# A nanobody against the ribonuclease P protein component

The binder covered a short helix on the ribonuclease P protein component from Flavobacteriales, along with the neighbouring strands and loops. This surface combines aromatic and aliphatic side chains with an acidic site on the helix and several basic residues around the rim.

Target sequence: MRYTLKKKESLKSKNYFDAIFAHGSSAKEFPIRAIYIEFNQENFSNTRIPSFSQVAFSVPKKRFKRAVDRNRIKRQLREAYRLNKHLLATPHAVIFVYLAKDEFPTVKVTKAMISLLVRVNEK

Starting nanobody (VHH): DVQLVESGGGVVQPGGSLRLSCVASGYPLKDLGMGWYRQAPGKEREKVAHILRDGNTFYADSAKGRFTISRDESKNTVYLQMNSLRPEDTAAYYCRAWNFADFEDYWGQGTLVTVSS

Modelled complex:
């Protein structure tokens, strides 16, 4: 089964980041926080609504000063999402933020990602 | 590394006005989402107003028509003008910054507003 992460699924729109800040919801499953908003007409009236979820992954420089470490953790987050993105029933804009100051095993990152995707769906 | 310092709180009579200020340091205001929140005793912190990087504003229903959020980029400061104050506006008011580079929230220590006759 193919679980690809396309360029269209990358959250890059300034307007979508602003919408998440202004009206988004938050959920936390340590070591990950999700900050998100559903793509629907209530949240984005008078605009075209994406048919795919769009996601961004953040590993704050404050917690990990070396780029190689941040990129490794971003890859963990991206892979965990890629393999489990089917758990989102409707398109969302989601920012996944890594909360820990230490690197976690991929198994724990994936478990947290699955839990977050289920919780994002429930609202 | 954003630091926020609120000021302008105090005691005011019903119907009065106050202007809250929030000075941001460590990051340019133009690159931050900014907002005001409040927390009354025994209640959860609630959104009052947001101002986006493009200047668009959003208000909670309880603030619409009475409160105005604005910013002055030259002073790296966000304001909340509060008019027609009511006793139910009594709360600690907190400034929030959202840094779009790391998606972290930053909060000030709060400034107390008391509306009492």
């Amino acid at each position: 089964m193919r679980y690809t992460l396309k360029k269209k699924e990358s959250l890059k729109s300034k307007n979508y980041f602003d919408a998440i800040f202004a009206h988004g919801s938050s959920a936390k499953e340590f070591p990950i926080r999700a900050i998100y908003i559903e793509f629907n007409q209530e949240n984005f009236s008078n605009t075209r609504i994406p048919s795919f979820s769009q996601v961004a992954f953040s590993v704050p420089k404050k917690r990990f000063k070396r780029a190689v470490d941040r990129n490794r953790i971003k890859r963990q987050l991206r892979e965990a999402y890629r393999l489990n993105k089917h758990l989102l029933a409707t398109p969302h804009a989601v920012i996944f933020v890594y909360l820990a100051k230490d690197e976690f095993p991929t198994v724990k990152v994936t478990k947290a990602m699955i839990s977050l995707l289920v919780r994002v769906n429930e609202k | 590394d954003v630091q926020l310092v609120e000021s302008g709180g105090g005691v005011v009579q019903p119907g009065g006005s106050l202007r809250l200020s929030c000075v941001a340091s460590g990051y340019p205001l133009k690159d931050l989402g900014m907002g005001w929140y409040r927390q009354a005793p025994g209640k959860e912190r609630e959104k009052v107003a947001h101002i986006l990087r493009d200047g668009n504003t959003f208000y909670a229903d309880s603030a619409k028509g009475r409160f105005t959020i604005s910013r002055d980029e030259s002073k790296n400061t966000v304001y909340l003008q509060m008019n027609s104050l009511r006793p139910e506006d009594t709360a600690a008011y907190y400034c929030r910054a959202w840094n779009f580079a790391d998606f972290e929230d930053y909060w000030g220590q709060g400034t107390l507003v008391t509306v009492s006759s």

Residues are numbered sequentially along each chain, not by an antibody scheme. All structures and outcomes here were computed, and none was confirmed by experiment. Each step edited the working design, the best nanobody so far, and was compared with it.

## CDR2, CDR3 and the helix face

Step 1, N56R in CDR2, was predicted to improve binding. The binder's Asn56 had made no consistent contact, whereas arginine formed a salt bridge with the target's Asp18, plausibly because it supplied both reach and positive charge. The edit entered the working design.

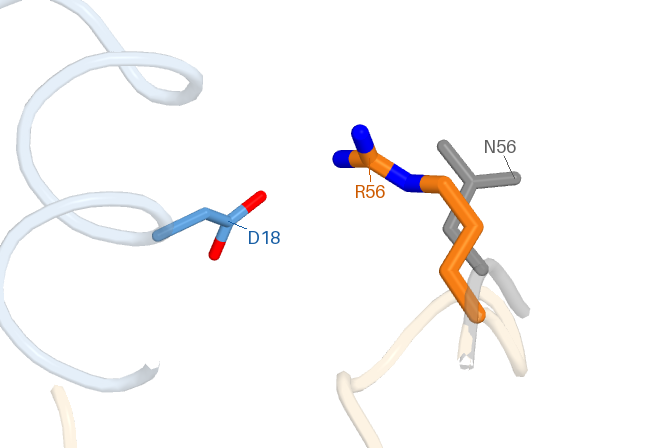
N56R beside target Asp18, with the old side chain in gray, the new one in orange and the target's residues in blue. In every panel, a dashed line is a polar contact in that particular model; the text follows the consensus of the predictions, so the two can differ.

Step 2 combined H50Y/R53L/R56P in CDR2 with F103D in CDR3 and scored far below the working design. No reliable pose emerged. The binder's Arg53 and Arg56 had paired with target Asp18, its His50 had rested on Phe21 and Ala22, and its Phe103 on Phe17, Ser58 and Ile95. Removing the positive charges while putting a carboxylate against a largely nonpolar patch probably compounded the cost.

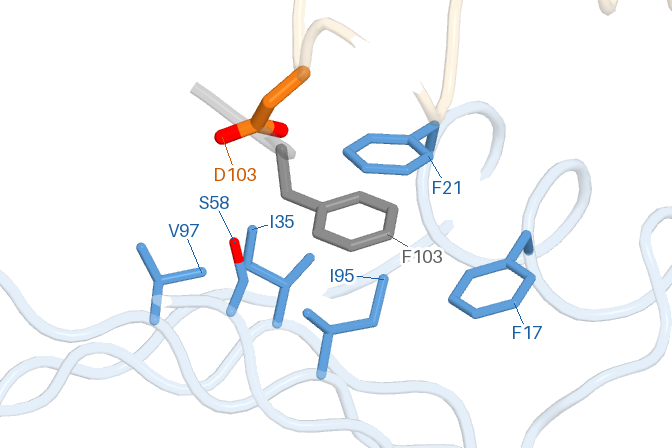
F103D among target Phe17, Phe21, Ile35, Ser58, Ile95 and Val97.

In step 3, R53S/D54N in CDR2 with W98I/E104D in CDR3 was computed to be strongly unfavorable, again leaving the pose uncertain. D54N removed a negative charge near target Asp18, but R53S removed a partner for it. The binder's Trp98 had covered target Phe21, Ile35 and Ile95, and its Glu104 had paired with Lys62 and Arg63. Their shorter replacements may have fallen short of those residues.

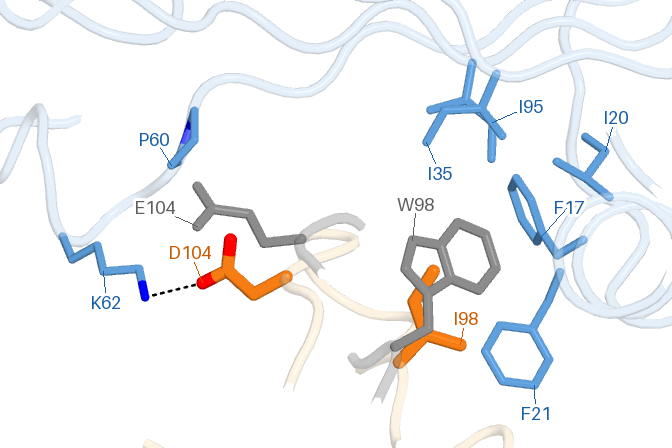
W98I and E104D near target Phe21, Ile35, Lys62 and Ile95.

## Phe21 and the adjoining strands

G33S in CDR1, step 4, was predicted to be highly deleterious. The binder's Gly33 had only grazed target Phe21, while serine packed against it and hydrogen-bonded to Asp18. The binder's Trp98 gained contact with Ile20, but its Phe100 lost Phe21. In this arrangement, even a small side chain may have disturbed the packing around that ring.

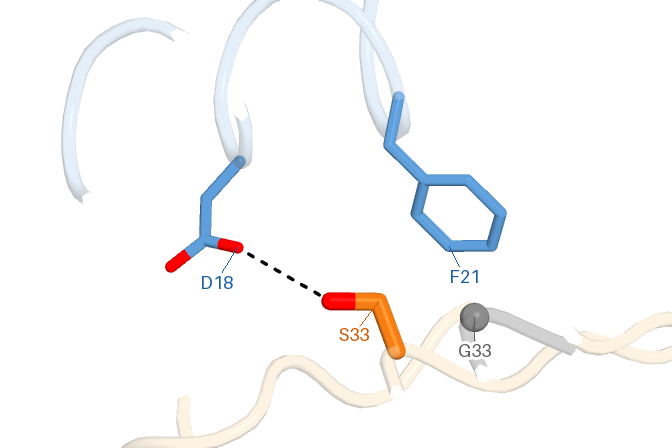
G33S next to target Asp18 and Phe21.

Step 5, H50F in CDR2 with F103L/D105E in CDR3, scored well below the working design. The binder's Phe50 kept target Ala22 but lost Phe21. Its Leu103 kept Phe17 and Ser58, adding a hydrogen bond from its backbone to the latter, but lost Ile95. Its Glu105 preserved the salt bridge with Arg33. Elsewhere, the binder's Leu52 left Phe21, Trp98 left Ile95 and Glu104 left Arg63, suggesting a general loosening.

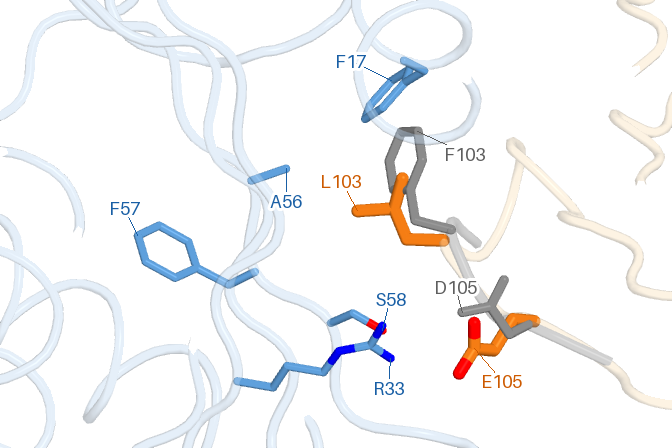
F103L and D105E near target Phe17, Arg33 and Ser58, with the old binder superimposed on the new pose.

Step 6 joined D54Y in CDR2 to W98R/F103Y in CDR3, was predicted to be beneficial, and was carried forward. The pose shifted. The binder's Tyr54 made no lasting contact but removed the like charge near target Asp18. Its Arg98 gave up tryptophan's contacts with Ile35 and Ile95, stayed on Phe21 and hydrogen-bonded to the backbone of Ile20 and Gly24. Such bonds suit arginine, since a helix end exposes carbonyl oxygens. The binder's Tyr103 left Phe17 and Ser58 to cover Phe21, Ile35, Ile95 and Val97.

The nanobody's framework Lys47 traded its bond to the target's Ala22 backbone for hydrogen bonding and packing with His23. Its His50 moved from Phe21 to His23, and its Arg53 lost Asp18. No single edit could be credited for this rearrangement.

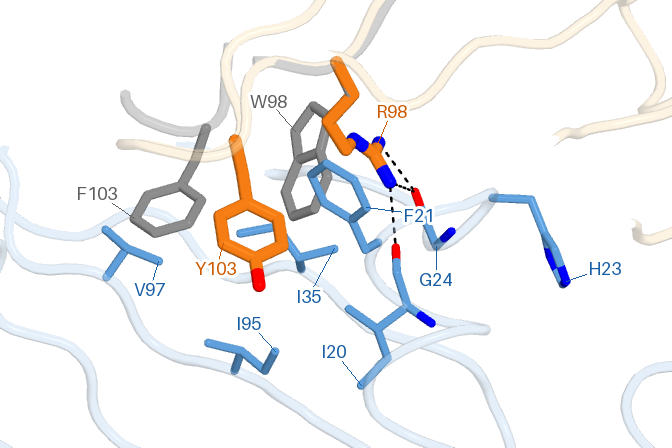
F103Y and W98R with target Ile20, Phe21, Gly24, Ile35, Ile95 and Val97, the old binder overlaid on the new pose.

For step 7, G33L/L52I/F58Y/Y103F, spanning all three CDRs, was predicted to impair binding severely. The complex had no dependable pose. The binder's Gly33 had lain at target Phe21, its Leu52 and Phe58 along the helix, and its Tyr103 on the nonpolar patch. Leucine in place of glycine may have crowded the helix, though the other edits could have contributed.

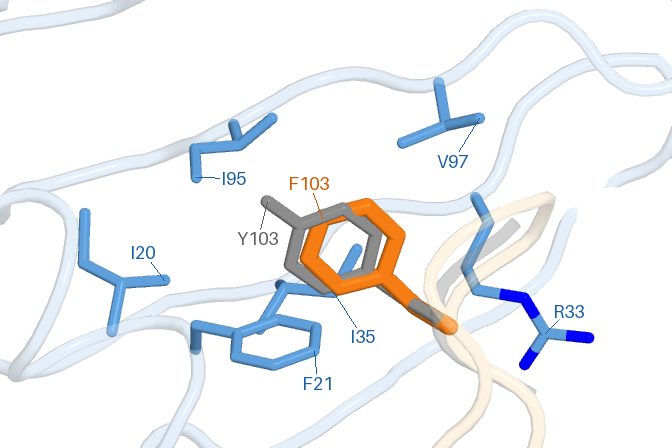
Y103F against target Phe21, Ile35, Ile95 and Val97.

Step 8, H50V/L52E in CDR2 with R98Y/F100W in CDR3, was computed to be very unfavorable and gave no trustworthy pose. Glutamate brought negative charge to where the binder's Leu52 had touched target Asp18, and tyrosine was unlikely to reproduce Arg98's backbone bonds. The other edits shrank a side chain at target Ala22 and His23 and enlarged one at Phe21.

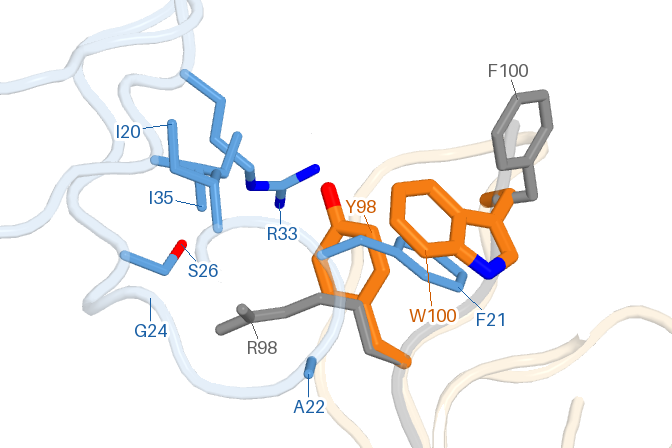
R98Y and F100W near target Ile20, Phe21 and Gly24, with the variant placed on the earlier design's pose.

L52M in CDR2 with R98G/N99G in CDR3, step 9, scored far lower than the working design, with the placement unresolved. The binder's Leu52 had packed on the helix, while its Asn99 had only brushed target Phe21. Removing Arg98's side chain eliminated its bonds to the target backbone, and consecutive glycines probably made the loop more flexible.

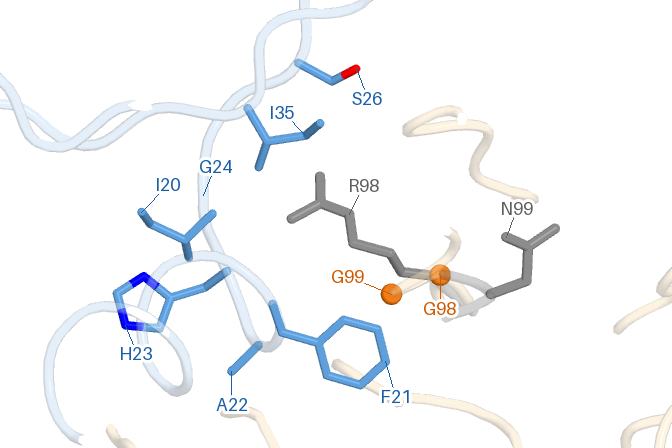
R98G and N99G near target Ile20, Phe21 and Gly24, the variant superimposed on the earlier design's pose.

## The helix end at Ala22 and His23

Step 10, F58Y alone in CDR2, was predicted to be strongly deleterious. The binder's Phe58 had lain across target Asp18, Ala19, Ala22 and His23, but tyrosine kept only Ala22. The binder's Arg56 also stopped packing on Asp18. Here the added hydroxyl apparently could not be accommodated without displacing the ring.

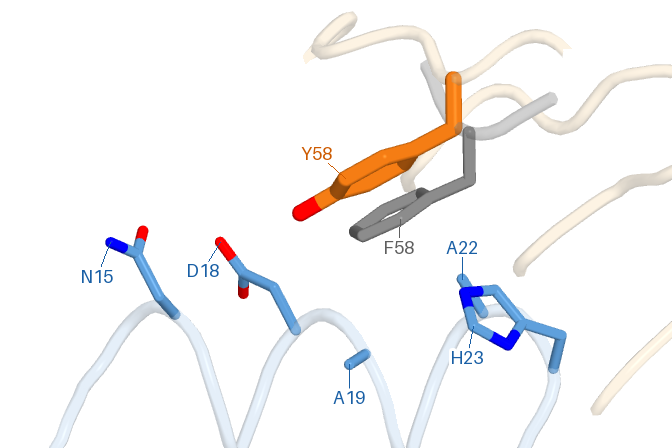
F58Y along target Asp18, Ala19, Ala22 and His23.

With R96E in CDR3, step 11 fell far below the working design in score and yielded no credible pose. The binder's Arg96 had hydrogen-bonded to the backbone of target Ala22. Glutamate cannot normally donate such a bond, and its charge would be expected to clash with the carbonyls at the helix end.

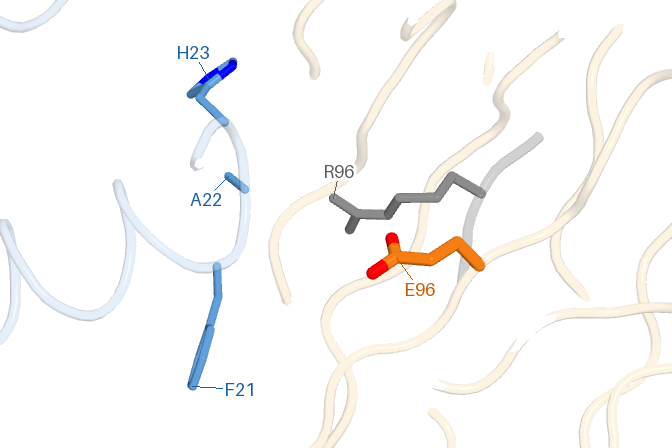
R96E beside target Phe21, Ala22 and His23.

Step 12, R96L/F100Y/Y103R, all in CDR3, was computed to be markedly unfavorable. Its pose was also undetermined. Leucine likewise lacked a donor for target Ala22, tyrosine added a hydroxyl where the binder's Phe100 had met Phe21, and arginine replaced the ring covering Ile35, Ile95 and Val97. The individual costs could not be separated.

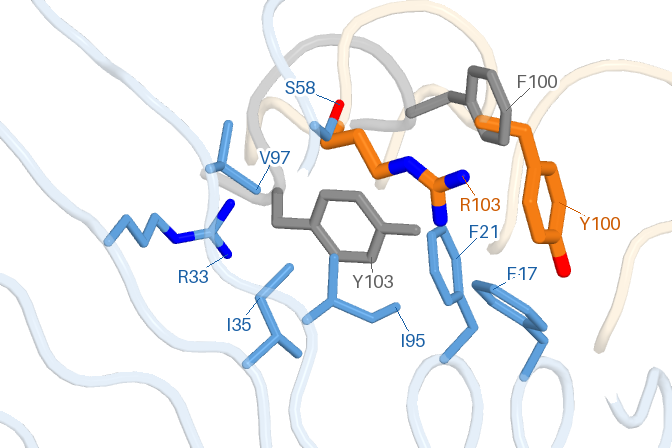
Y103R and F100Y near target Phe21, Ile35, Ile95 and Val97.

H50L in CDR2, step 13, was predicted to impair binding greatly. Like histidine, leucine touched target Ala22 and His23. However, the binder's Arg56 lost its packing on Asp18, and its Phe58 lost Asp18 and Ala19. The flat, polar histidine ring may have helped seat the rest of CDR2.

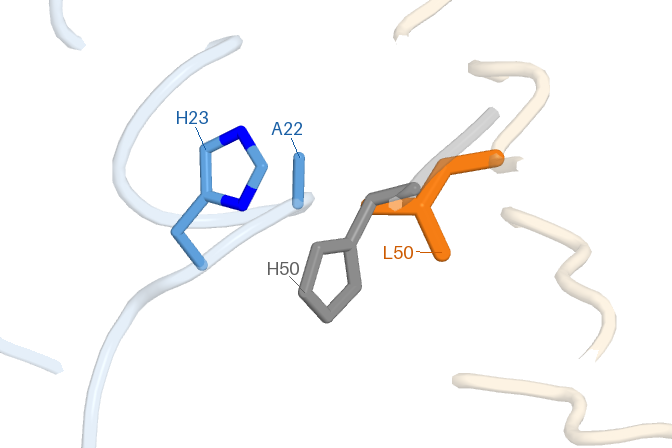
H50L against target Ala22 and His23.

Step 14 returned to G33S in CDR1, which scored above the working design and was kept. Where glycine had scarcely met target Phe21, serine packed on it and hydrogen-bonded to the backbone of Phe21 and Ala22. In step 4 the same hydroxyl had bonded to Asp18. The pose adopted in step 6 had presumably brought the helix end within its reach.

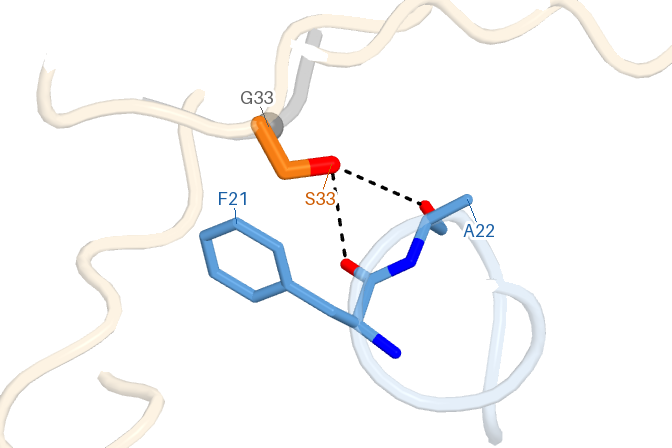
G33S beside target Phe21 and Ala22.

## The helix and the basic rim

Step 15, L32F/F58T/N99D/D102M, across all three CDRs, was predicted to be severely deleterious. The binder's residues 32 and 99 still only skimmed target Phe21, but its Thr58 lost the ring's broad helix contact and merely grazed His23. Its Met102 kept a hydrogen bond from its backbone to Arg33 and packed on Pro60 and Leu99, at the expense of aspartate's salt bridge with Arg63. The binder's His50 gained a bond to the Ala22 backbone, while its Lys47 lost one to the His23 backbone and its Arg56 lost packing on Asp18. The losses evidently outweighed the gains.

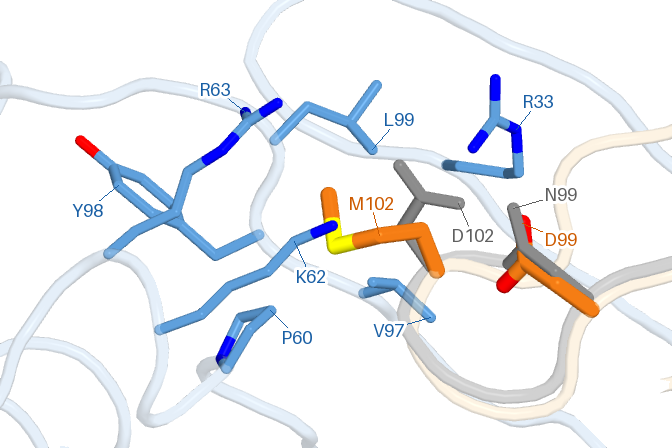
D102M and N99D near target Arg33, Pro60, Arg63 and Leu99.

In step 16, D31G/F58Y/F100N/A101E, also spanning the three CDRs, was computed to be favorable and became the working design. The binder's Ala101 had lightly touched target Pro60 and Val97, whereas Glu101 packed against Lys62 and formed a salt bridge with it. The binder's Asn100 still packed on Phe21, its Gly31 newly brushed that ring, and its Arg56 gained packing on Asn15.

Unlike in step 10, the binder's Tyr58 retained all of phenylalanine's helix contacts, and it added a hydrogen bond to the target's Ala19 backbone. Ser33 or the accompanying edits may have allowed this fit, but no edit's share of the gain was isolated.

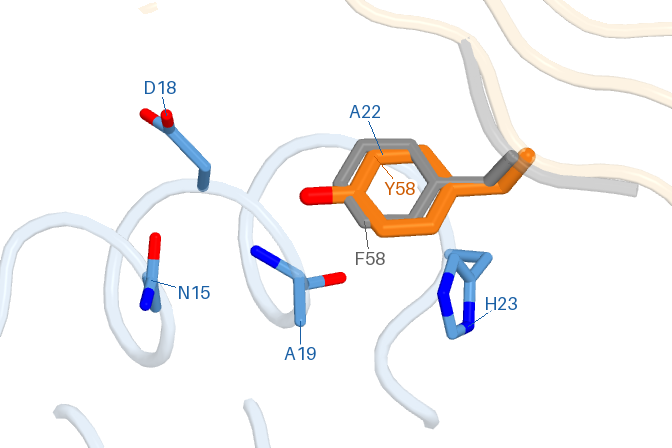
F58Y with target Asn15, Asp18, Ala19, Ala22 and His23.

Step 17, S33N in CDR1, scored far beneath the working design. Asparagine still packed on target Phe21 but lost serine's bonds to the Phe21 and Ala22 backbone. The binder's Tyr103 gained a hydrogen bond from its backbone to Arg33, but its Lys47 lost the His23 backbone bond, His50 left His23 and Arg56 stopped packing on Asn15. The amide was probably too large for the space.

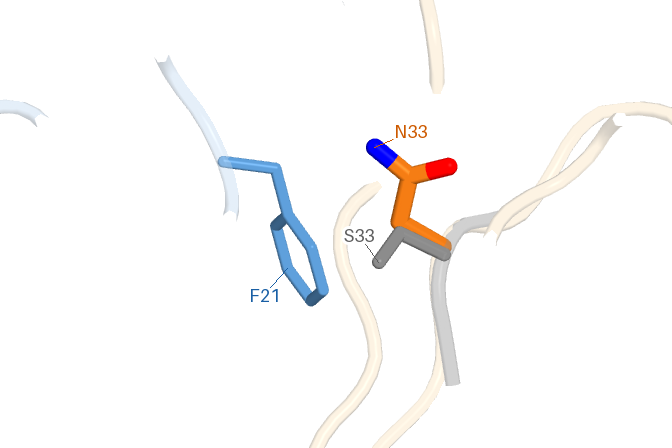
S33N next to target Phe21, with the old binder overlaid on the new pose.

## The whole interface

The best design came from step 16 and carried D31G/G33S/D54Y/N56R/F58Y/W98R/F100N/A101E/F103Y. It scored far above the starting nanobody, and its interface was predicted with confidence.

Final nanobody: DVQLVESGGGVVQPGGSLRLSCVASGYPLKGLSMGWYRQAPGKEREKVAHILRYGRTYYADSAKGRFTISRDESKNTVYLQMNSLRPEDTAAYYCRARNNEDYEDYWGQGTLVTVSS

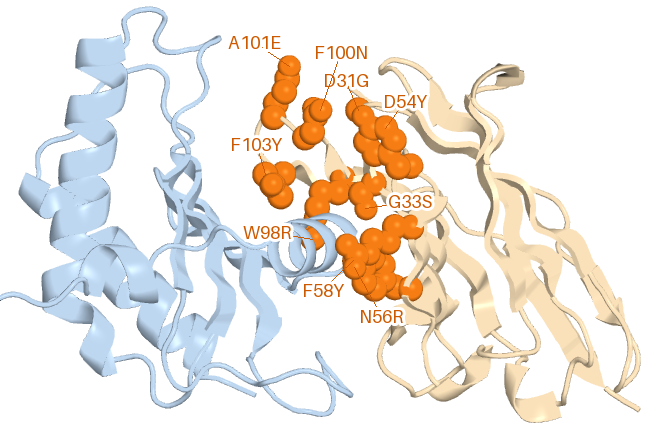
The final complex, with the target in pale blue, the binder in pale orange and side chains that differ from the start as orange spheres.

The predictions favored a binder that surrounded the target's Phe21 and offered hydrogen-bond donors to the backbone from Ile20 to Gly24. On the binder, that meant a small hydroxyl at 33, arginines at 96 and 98, and framework Lys47. Along the helix they favored His50, Leu52, an aromatic ring at 58 and Arg56 opposite target Asp18. The binder's Tyr103 covered the nonpolar patch of Phe21, Ile35, Ile95 and Val97, while its acidic residues at 101, 102 and 104 met target Lys62, Arg63 and Arg33, respectively.

Single edits argued against glutamate at binder position 96, leucine at 50 and asparagine at 33. Combined edits cautioned, less firmly, against negative charge near target Asp18, charge on the nonpolar patch and loss of the ring at binder position 58. Ser33 and Tyr58 were each favored only in a later working design, so both need reassessing whenever the pose or their neighbours change.